# Antibody variants against a DUF7662 domain-containing protein

An acidic protein surface poses a chemical problem: its carboxylates are well solvated, and a binder that covers them must compensate for the water they lose. The site considered here, on a DUF7662 domain-containing protein from Pseudomonadota, mixes aspartates and glutamates with aromatic and aliphatic side chains across helices and loops.

Target sequence: MGDYDPLREYLSQQTKTELVLSFEEIEDLLGFALPRASQRASWWEKERNPENARPQRDAIRDGGYEATRLADGKGVRFRKLSAGRFRG

Starting antibody Fv: VH: EVQLVQSGAEVKKPGASVKVSCKASGYTFTSYPIHWVRQAPGQGLEWIGYIFLKFDLITYRRKFQGRVTMTADTSTSTVYMELSSLRSEDTAVYYCARPKHLKLPQGFAYWGQGTLVTVSS VL: DVQVTQSPSSLSASVGDRVTITCRSSQSLLLEDIVNLLSWYLHKPGKAPQLLIYEASNLESGVPDRFSGSGSGTDFTLTISSLQPEDFATYYCQQLVSYPLTFGQGTKVEIK

Computed backbone of the complex, before any changes:
């Protein structure tokens, strides 16, 4: 499993309420190709069960955002988490 | 051809700061990260961090957090690394380096010639 | 942090000798069960490090084929099949699977 810390670090430095990255931009940022599972919207969605934590979701949450795969399938929308929300 | 050319050697006193430059050519400057690596006398290679201008992303190894600052000037295709509050153990050759490719980390294929920084009382 | 440890720390050898250097990682360097993110470098005083091997076993362009890399997961080996005068140097492995990127402590190959 590749290291998603570059995504966490990038998101933690952003101030926008919402931002969009294409899959290509995410891969350039990470330095490796995303797994095929990333084509599913659920792979990006906020995990409510902490026992099902995944590195990419942890990185996004720890970077202060939640993610939704775009309906056109070309990228991911990141929306800033509300202050005081801790359960992911 | 990809080239990384660094500024010349520096001699500093403890407590001072040093700013090392790395001028890049032969590729789209903002599209690749530039990493910094140092080697103290009798020691191995030590990764310091990187700057990735495409994303305005800068990452420092934890031990250097608070003392290192990386900046860039896109008009001259130059990256800078500044290390403050210098100590004698910061005496080292400092290198800038670029990975071979973006999407499959294959190691640092391109290196600057190195900049000796000497910190002595 | 992922630690990589080289063995030996130094060795003495003669021109023509077969030299083997090992690198052991505290965690697997195998990405997606396909690619080992380990590189080998040659470093001489006064010069920049030179990439020799990438992805554990791929020879970098312009590097002589007397150099070879092998291993997977946590255990890796750099081999010089017949040591040449220009090969007396310090060799480093580097893991690229996880940040911070880390190098082995180095193996100095000296003339006997």
């Amino acid at each position: 499993m590749g290291d998603y810390d570059p995504l966490r670090e990038y998101l933690s430095q952003q101030t926008k309420t919402e931002l969009v990255l294409s899959f290509e931009e995410i891969e350039d940022l990470l330095g490796f190709a995303l797994p095929r599972a990333s084509q599913r919207a659920s792979w990006w969605e906020k995990e409510r069960n902490p026992e099902n934590a995944r590195p990419q979701r942890d990185a996004i949450r720890d970077g202060g955002y939640e993610a939704t795969r775009l309906a056109d399938g070309k990228g991911v929308r990141f929306r800033k988490l509300s202050a005081g929300r801790f359960r992911g | 051809e990809v080239q990384l050319v660094q500024s010349g050697a520096e001699v500093k006193k403890p407590g001072a700061s040093v700013k090392v430059s790395c001028k890049a050519s032969g590729y789209t400057f903002t599209s690749y990260p530039i990493h910094w690596v140092r080697q103290a006398p009798g020691q191995g290679l030590e990764w310091i961090g990187y700057i990735f201008l495409k994303f305005d992303l800068i990452t420092y190894r934890r031990k250097f957090q608070g003392r290192v600052t990386m900046t860039a000037d896109t008009s001259t295709s130059t990256v800078y690394m500044e290390l403050s509050s210098l100590r004698s153990e910061d005496t080292a050759v400092y290198y800038c380096a670029r990975p071979k490719h973006l999407k499959l980390p294959q190691g640092f294929a391109y290196w600057g010639q190195g900049t000796l920084v000497t910190v002595s009382s | 942090d992922v630690q990589v440890t080289q063995s030996p720390s130094s060795l003495s050898a003669s021109v023509g000798d077969r030299v083997t250097i090992t690198c052991r990682s505290s965690q697997s360097l195998l990405l997606e069960d396909i690619v080992n993110l380990l590189s080998w470098y040659l470093h001489k005083p006064g010069k920049a490090p030179q990439l020799l091997i990438y992805e554990a076993s791929n020879l970098e362009s312009g590097v002589p084929d007397r150099f070879s890399g092998s291993g997977s997961g946590t255990d890796f080996t750099l081999t010089i099949s017949s040591l040449q005068p220009e090969d007396f140097a310090t060799y480093y492995c580097q893991q690229l699977v996880s940040y911070p990127l880390t190098f082995g402590q180095g193996t100095k190959v000296e003339i006997k």

All structures and binding outcomes were predicted by computation, and none was measured experimentally. Antibody residues carry the prefix H: (heavy chain) or L: (light chain), while target residues have no prefix. Numbering is sequential along each chain. Each round was compared with the parent sequence, the best design up to that point.

(1) The first round combined H:F55S, H:I58D and L:L31T, and predicted binding was far weaker. In CDR-H2, H:F55 had packed against Y10, E25, D28 and L29, and H:I58 had made a backbone hydrogen bond to Q13. In CDR-L1, L:L31 had rested on M1. The variant could not be placed reliably on the target. Losing an aromatic ring and adding a carboxylate near an acidic surface were both plausible causes, but their effects could not be separated.

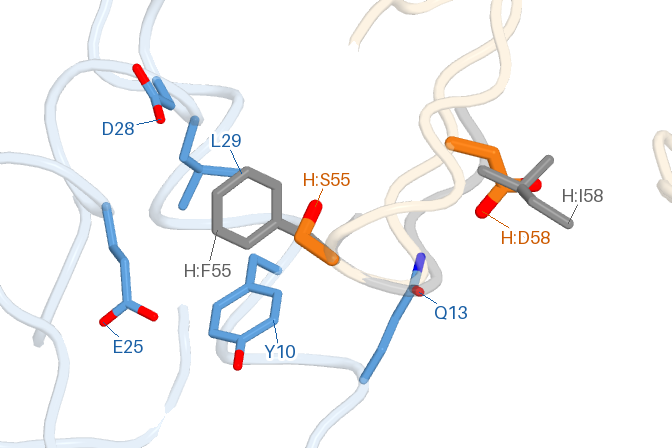
H:F55S and H:I58D laid onto the parent pose beside Y10, Q13, E25, D28 and L29, with old side chains gray, new ones orange and target residues blue. In every panel, a dashed line is a polar contact in that particular model; the discussion ignores those that don't recur across predictions.

(2) H:Y50L left the ranking essentially unchanged and was not kept. The tyrosine had only grazed P6, and leucine made no lasting contact. Elsewhere, gains such as a hydrogen bond from L:E32 to Y4 came with losses such as the backbone hydrogen bond from L:Y99 to D3. The ring at H:50 appeared to contribute little.

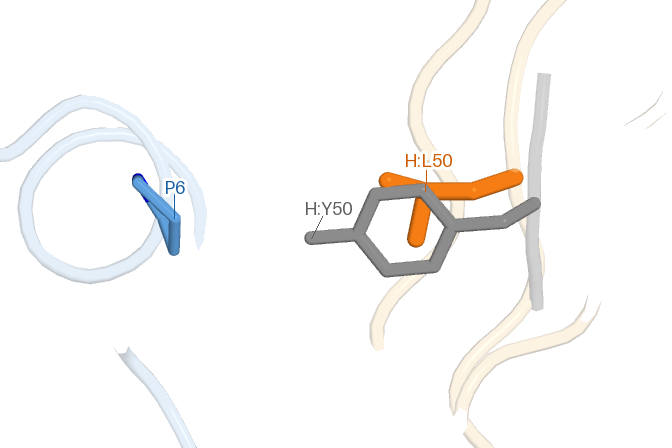
H:Y50L beside target P6.

(3) With H:K54H, H:T59G and H:L102K, the design ranked far lower. H:K54 had formed a salt bridge with D28, H:L102 had packed against the same aspartate, and H:T59 had brushed E9. No dependable binding geometry emerged for the variant. Histidine is mostly neutral at physiological pH and glycine loosens a backbone, so a lost ion pair or a more mobile loop may have contributed, as may the loss of leucine packing.

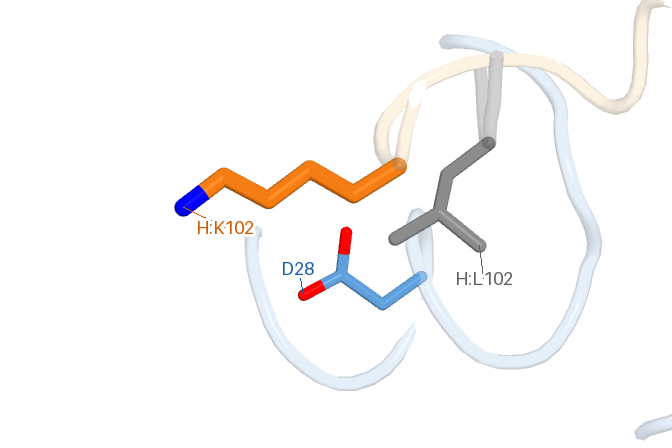
H:L102K beside target D28.

(4) The CDR-H3 mutation H:P105R was computed to be favorable. Proline had made no sustained contact, whereas arginine donated a hydrogen bond to the backbone of L30 and lay against G31 and F32. L:S98 also gained contact with D3. The long side chain and its guanidinium group apparently reached a patch that proline had left unused, although freeing the backbone from the proline ring may also have helped. The mutation entered the parent sequence.

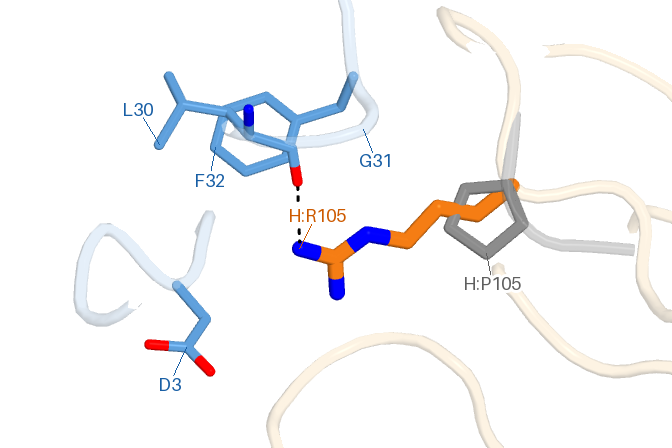
H:P105R with target D3, L30, G31 and F32.

(5) When H:Y50R, L:E32V and L:Y99L were introduced together, the modelled interface deteriorated. H:R50 gained a salt bridge with E9, and L:V32 packed against F32 where the glutamate had met P35. However, L:L99 only skimmed E9, giving up the tyrosine's packing on P6 and its backbone hydrogen bond to D3. The light-chain losses may have outweighed the new ion pair, and the set was discarded.

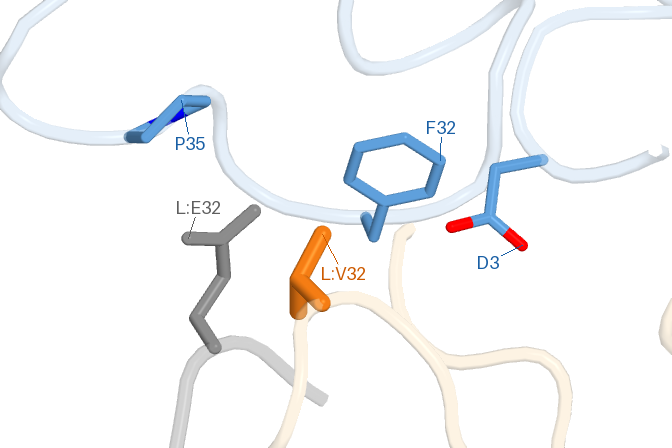
L:E32V with target D3, F32 and P35.

(6) The combination of H:I58T, H:L104K and L:E32Q ranked higher. H:T58 made a backbone hydrogen bond to Q13, which isoleucine no longer made in the model of the parent sequence. H:K104 turned a faint contact with G31 into a hydrogen bond between the two backbones. L:Q32 exchanged packing on P35 for glancing contacts with M1, F32, A33 and P35. Adding a positive charge and removing a negative one probably suited the acidic target, but no single mutation could be credited. All three were carried forward.

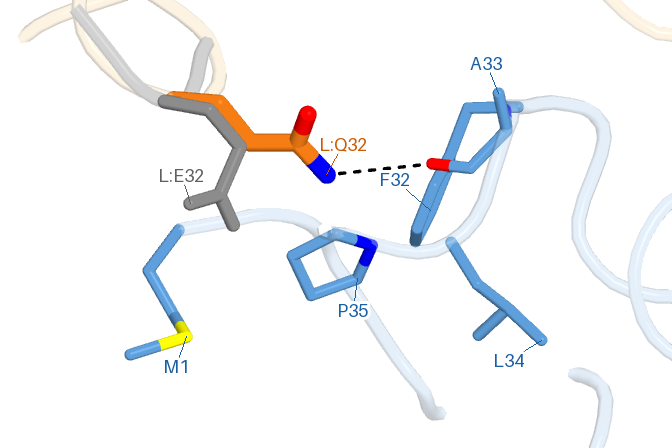
L:E32Q with target M1, F32, A33, L34 and P35.

(7) H:Y50M, H:K103M and L:Q32Y together were computed to be strongly unfavorable. H:K103 had formed salt bridges with E24 and D28, whereas methionine merely packed against F32, and the neighboring bond from H:K104 to G31 disappeared. H:M50 found no stable partner. Although L:Y32 hydrogen-bonded to Y4 and packed against Y4, F32 and P35, these gains seemed unable to offset the removal of a cation from the acidic helix.

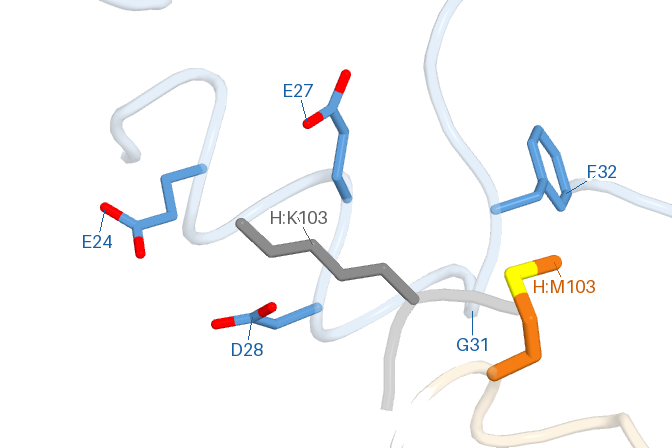
H:K103M with target E24, E27, D28, G31 and F32.

(8) After H:R105N, predicted binding was about the same. Arginine had been hydrogen-bonded to the backbones of D3, L30 and G31 and had packed against G31 and F32. Asparagine retained none of this, and H:K104 also lost its bond to G31, while L:S98 gained one to D3. The contacts did not explain why so much could be lost at so little cost. The parent sequence kept arginine.

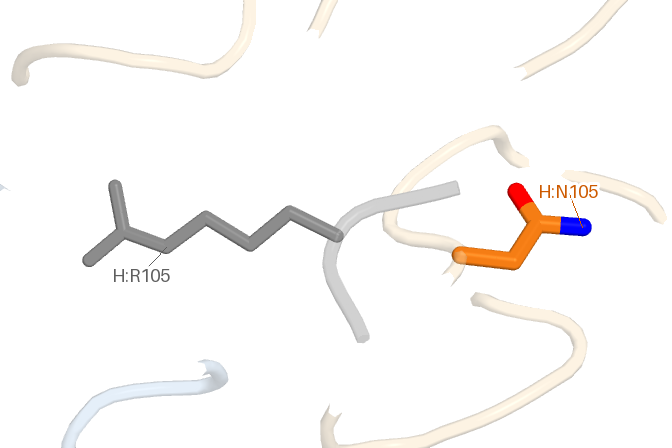
H:R105N with the parent antibody laid onto the new pose and no target residue near enough to be drawn.

(9) A variant carrying H:Y50I, H:F52M and H:R105Y ranked far below the parent sequence. H:I50 had no persistent contact, H:M52 met L29 where phenylalanine had covered D28, and H:Y105 only brushed E27 and F32. In addition, H:K103 lost its packing on E27 and its salt bridge with D28. Since round 8 had tolerated the loss of arginine, the bulk of tyrosine or the disruption around D28 seemed a likelier cause.

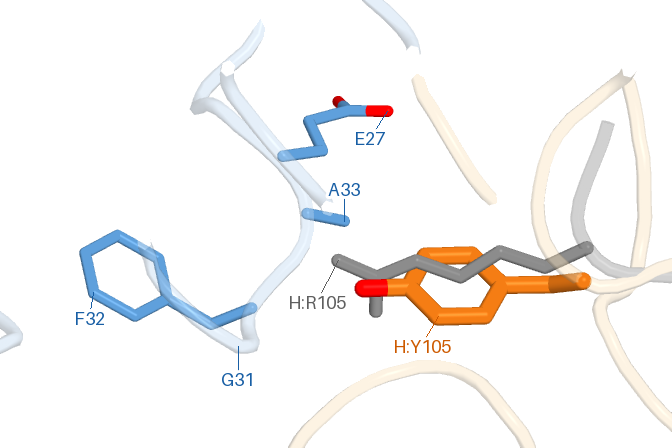
H:R105Y near target E27, G31, F32 and A33, with the parent antibody laid onto the new pose.

(10) The single mutation H:F55W made predicted binding much weaker. Tryptophan kept the contacts with Y10, E25, D28 and L29 and also reached L21, while H:R105 lost its packing on G31. These changes hardly accounted for so large a penalty. The larger indole may have fitted with strain or buried its polar NH without a partner, so that touching more of the target did not mean fitting it better.

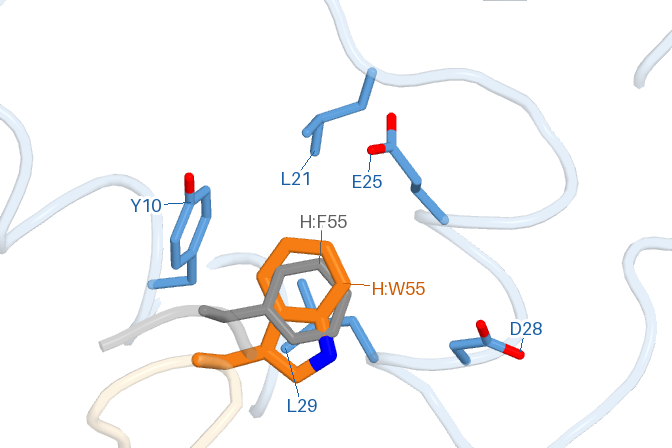
H:F55W among target Y10, L21, E25, D28 and L29.

(11) With H:Y50N, H:K54D and H:T59A, the modelled interface deteriorated sharply, and the antibody had no well-defined position on the target. H:Y50 and H:T59 had made only marginal contacts, with P6 and E9 respectively, but H:K54 had been paired with D28. Turning that attraction into repulsion was the most plausible cause. As in round 3, however, H:T59 had changed too, and the lysine's contribution was not isolated.

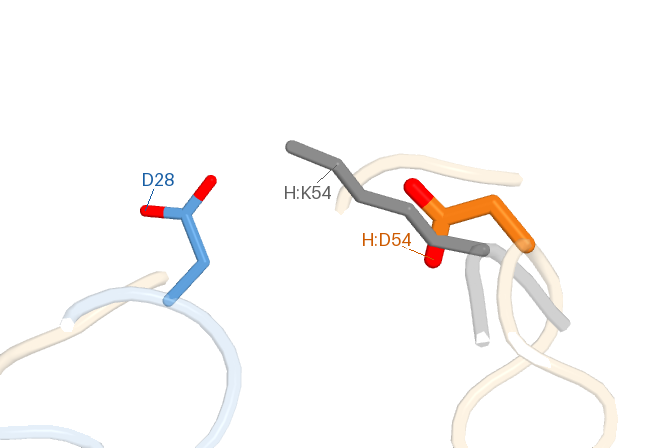
H:K54D laid onto the parent pose beside target D28.

(12) L:V97K, in CDR-L3, was computed to be roughly neutral and was not retained. Valine had scarcely reached D3, whereas lysine packed against it and formed a salt bridge. The ion pair may only have repaid the cost of desolvating both charges and ordering a flexible side chain.

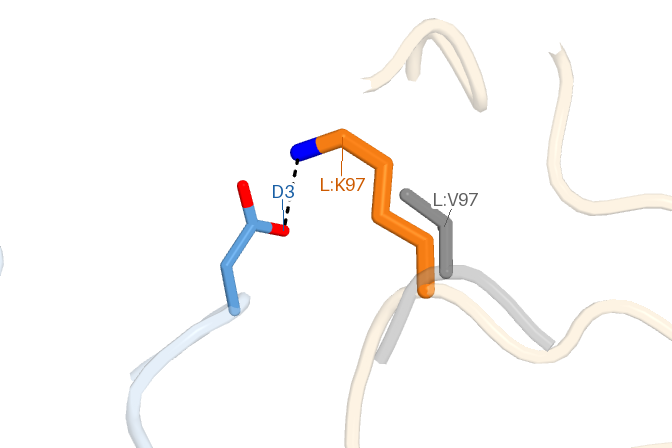
L:V97K beside target D3.

(13) The L:L31V variant ranked level with the parent sequence, which stayed as it was. Leucine had by then come to rest against F32, and the shorter valine lost that contact and just grazed D3. Elsewhere, H:T59 gained packing on E9. Either the leucine contact was worth little or the two changes offset each other.

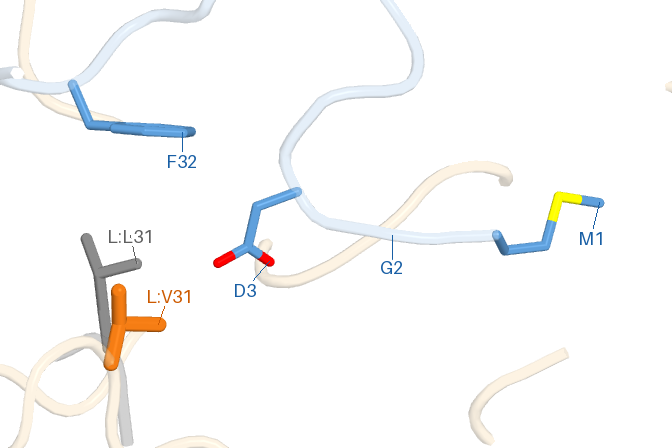
L:L31V with target M1, G2, D3 and F32.

(14) The single mutation H:K103R made predicted binding stronger. Lysine had formed salt bridges with E24 and D28, whereas arginine paired with E27 and D28 and packed against all three acids. H:T59 also settled against E9. Because the charge was unchanged, the gain probably came from geometry, as the broad guanidinium group can share hydrogen bonds among neighboring carboxylates. The mutation joined the parent sequence.

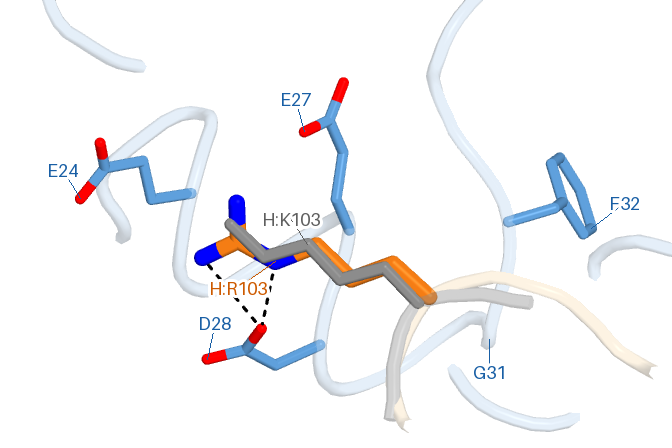
H:K103R with target E24, E27, D28, G31 and F32.

(15) Combining L:V97Y, L:S98G and L:Y99N made no appreciable difference to the ranking. L:Y97 gained packing on D3, L:G98 lost the serine's contact with G2, and L:N99 only skimmed M1 and D5 where tyrosine had lain against D5 and P6. CDR-L3 appeared to accept more than one arrangement, and none of these mutations was kept.

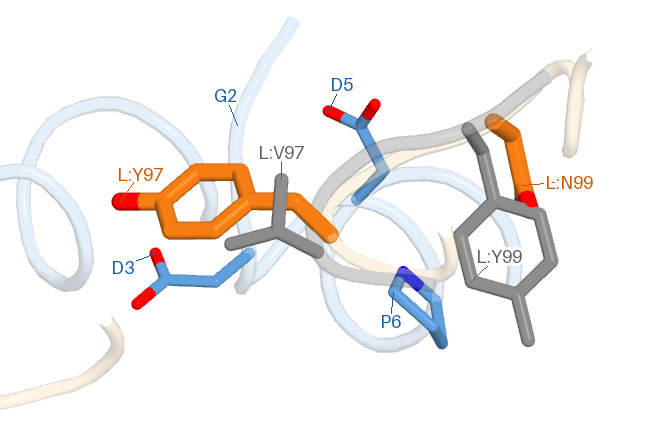
L:Y99N and L:V97Y with target G2, D3, D5 and P6.

(16) H:R105S ranked lower and was set aside. Serine lightly touched L30 and G31 but lacked arginine's hydrogen bonds and its packing on F32, and H:R103 lost its packing on D28. New light-chain contacts with F32 and D5 evidently did not compensate. Lost reach alone could not explain the result, because asparagine had been tolerated in round 8. The difference may have lain in serine itself or in the parent sequence, which now carried H:R103.

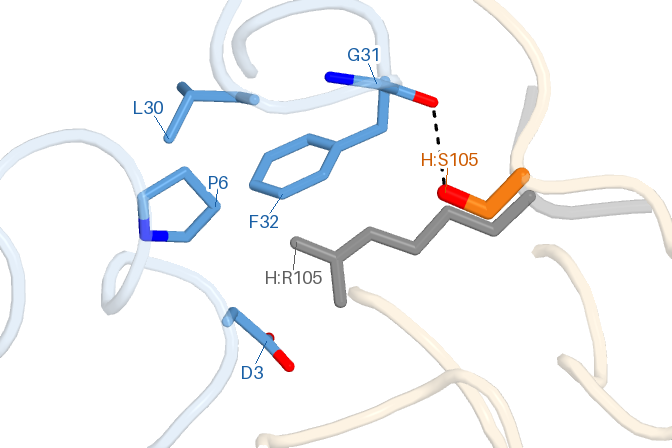
H:R105S with target D3, P6, L30, G31 and F32.

The best design overall came from round 14 and carried H:I58T, H:K103R, H:L104K, H:P105R and L:E32Q. It ranked far higher than the starting antibody, and its interface was predicted with confidence.

Final antibody Fv: VH: EVQLVQSGAEVKKPGASVKVSCKASGYTFTSYPIHWVRQAPGQGLEWIGYIFLKFDLTTYRRKFQGRVTMTADTSTSTVYMELSSLRSEDTAVYYCARPKHLRKRQGFAYWGQGTLVTVSS VL: DVQVTQSPSSLSASVGDRVTITCRSSQSLLLQDIVNLLSWYLHKPGKAPQLLIYEASNLESGVPDRFSGSGSGTDFTLTISSLQPEDFATYYCQQLVSYPLTFGQGTKVEIK

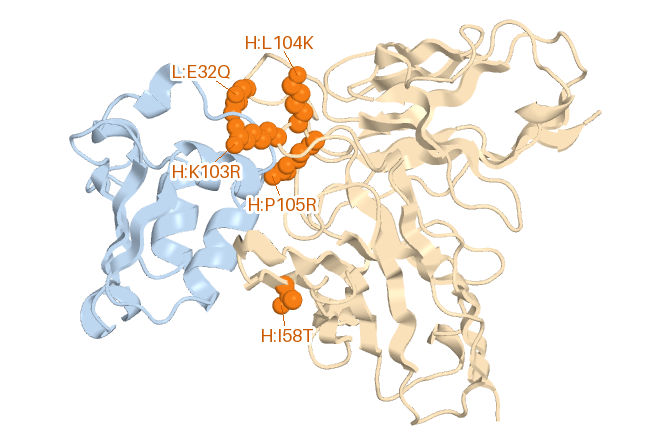
The whole final complex, with the target pale blue, the antibody pale orange and the side chains that differ from the start shown as orange spheres.

Taken together, the predictions favored an interface carried by CDR-H2 and CDR-H3 and centered on target D28. Cations faced the acidic helix, with lysine at H:54 and arginine preferred to lysine at H:103, while H:F52 and H:L102 supplied nonpolar packing. At H:55, the patch formed by Y10, E25, D28 and L29 favored phenylalanine. Along L30 to F32, the preferred design made backbone hydrogen bonds through H:K104 and H:R105. Arginine at H:105 outranked proline and serine, although asparagine matched it in one background. H:T58, H:K104 and L:Q32 were supported only as a group.

The predictions argued directly against enlarging H:F55 to tryptophan. Less directly, from combined mutations, they argued against a small polar residue at H:55 and against losing the positive charge at H:54 or H:103. The light chain was generally more tolerant, but an added salt bridge there brought no computed gain. What the predictions favored was positive charge placed at the cluster of E24, E27 and D28, beside nonpolar side chains of closely matched size.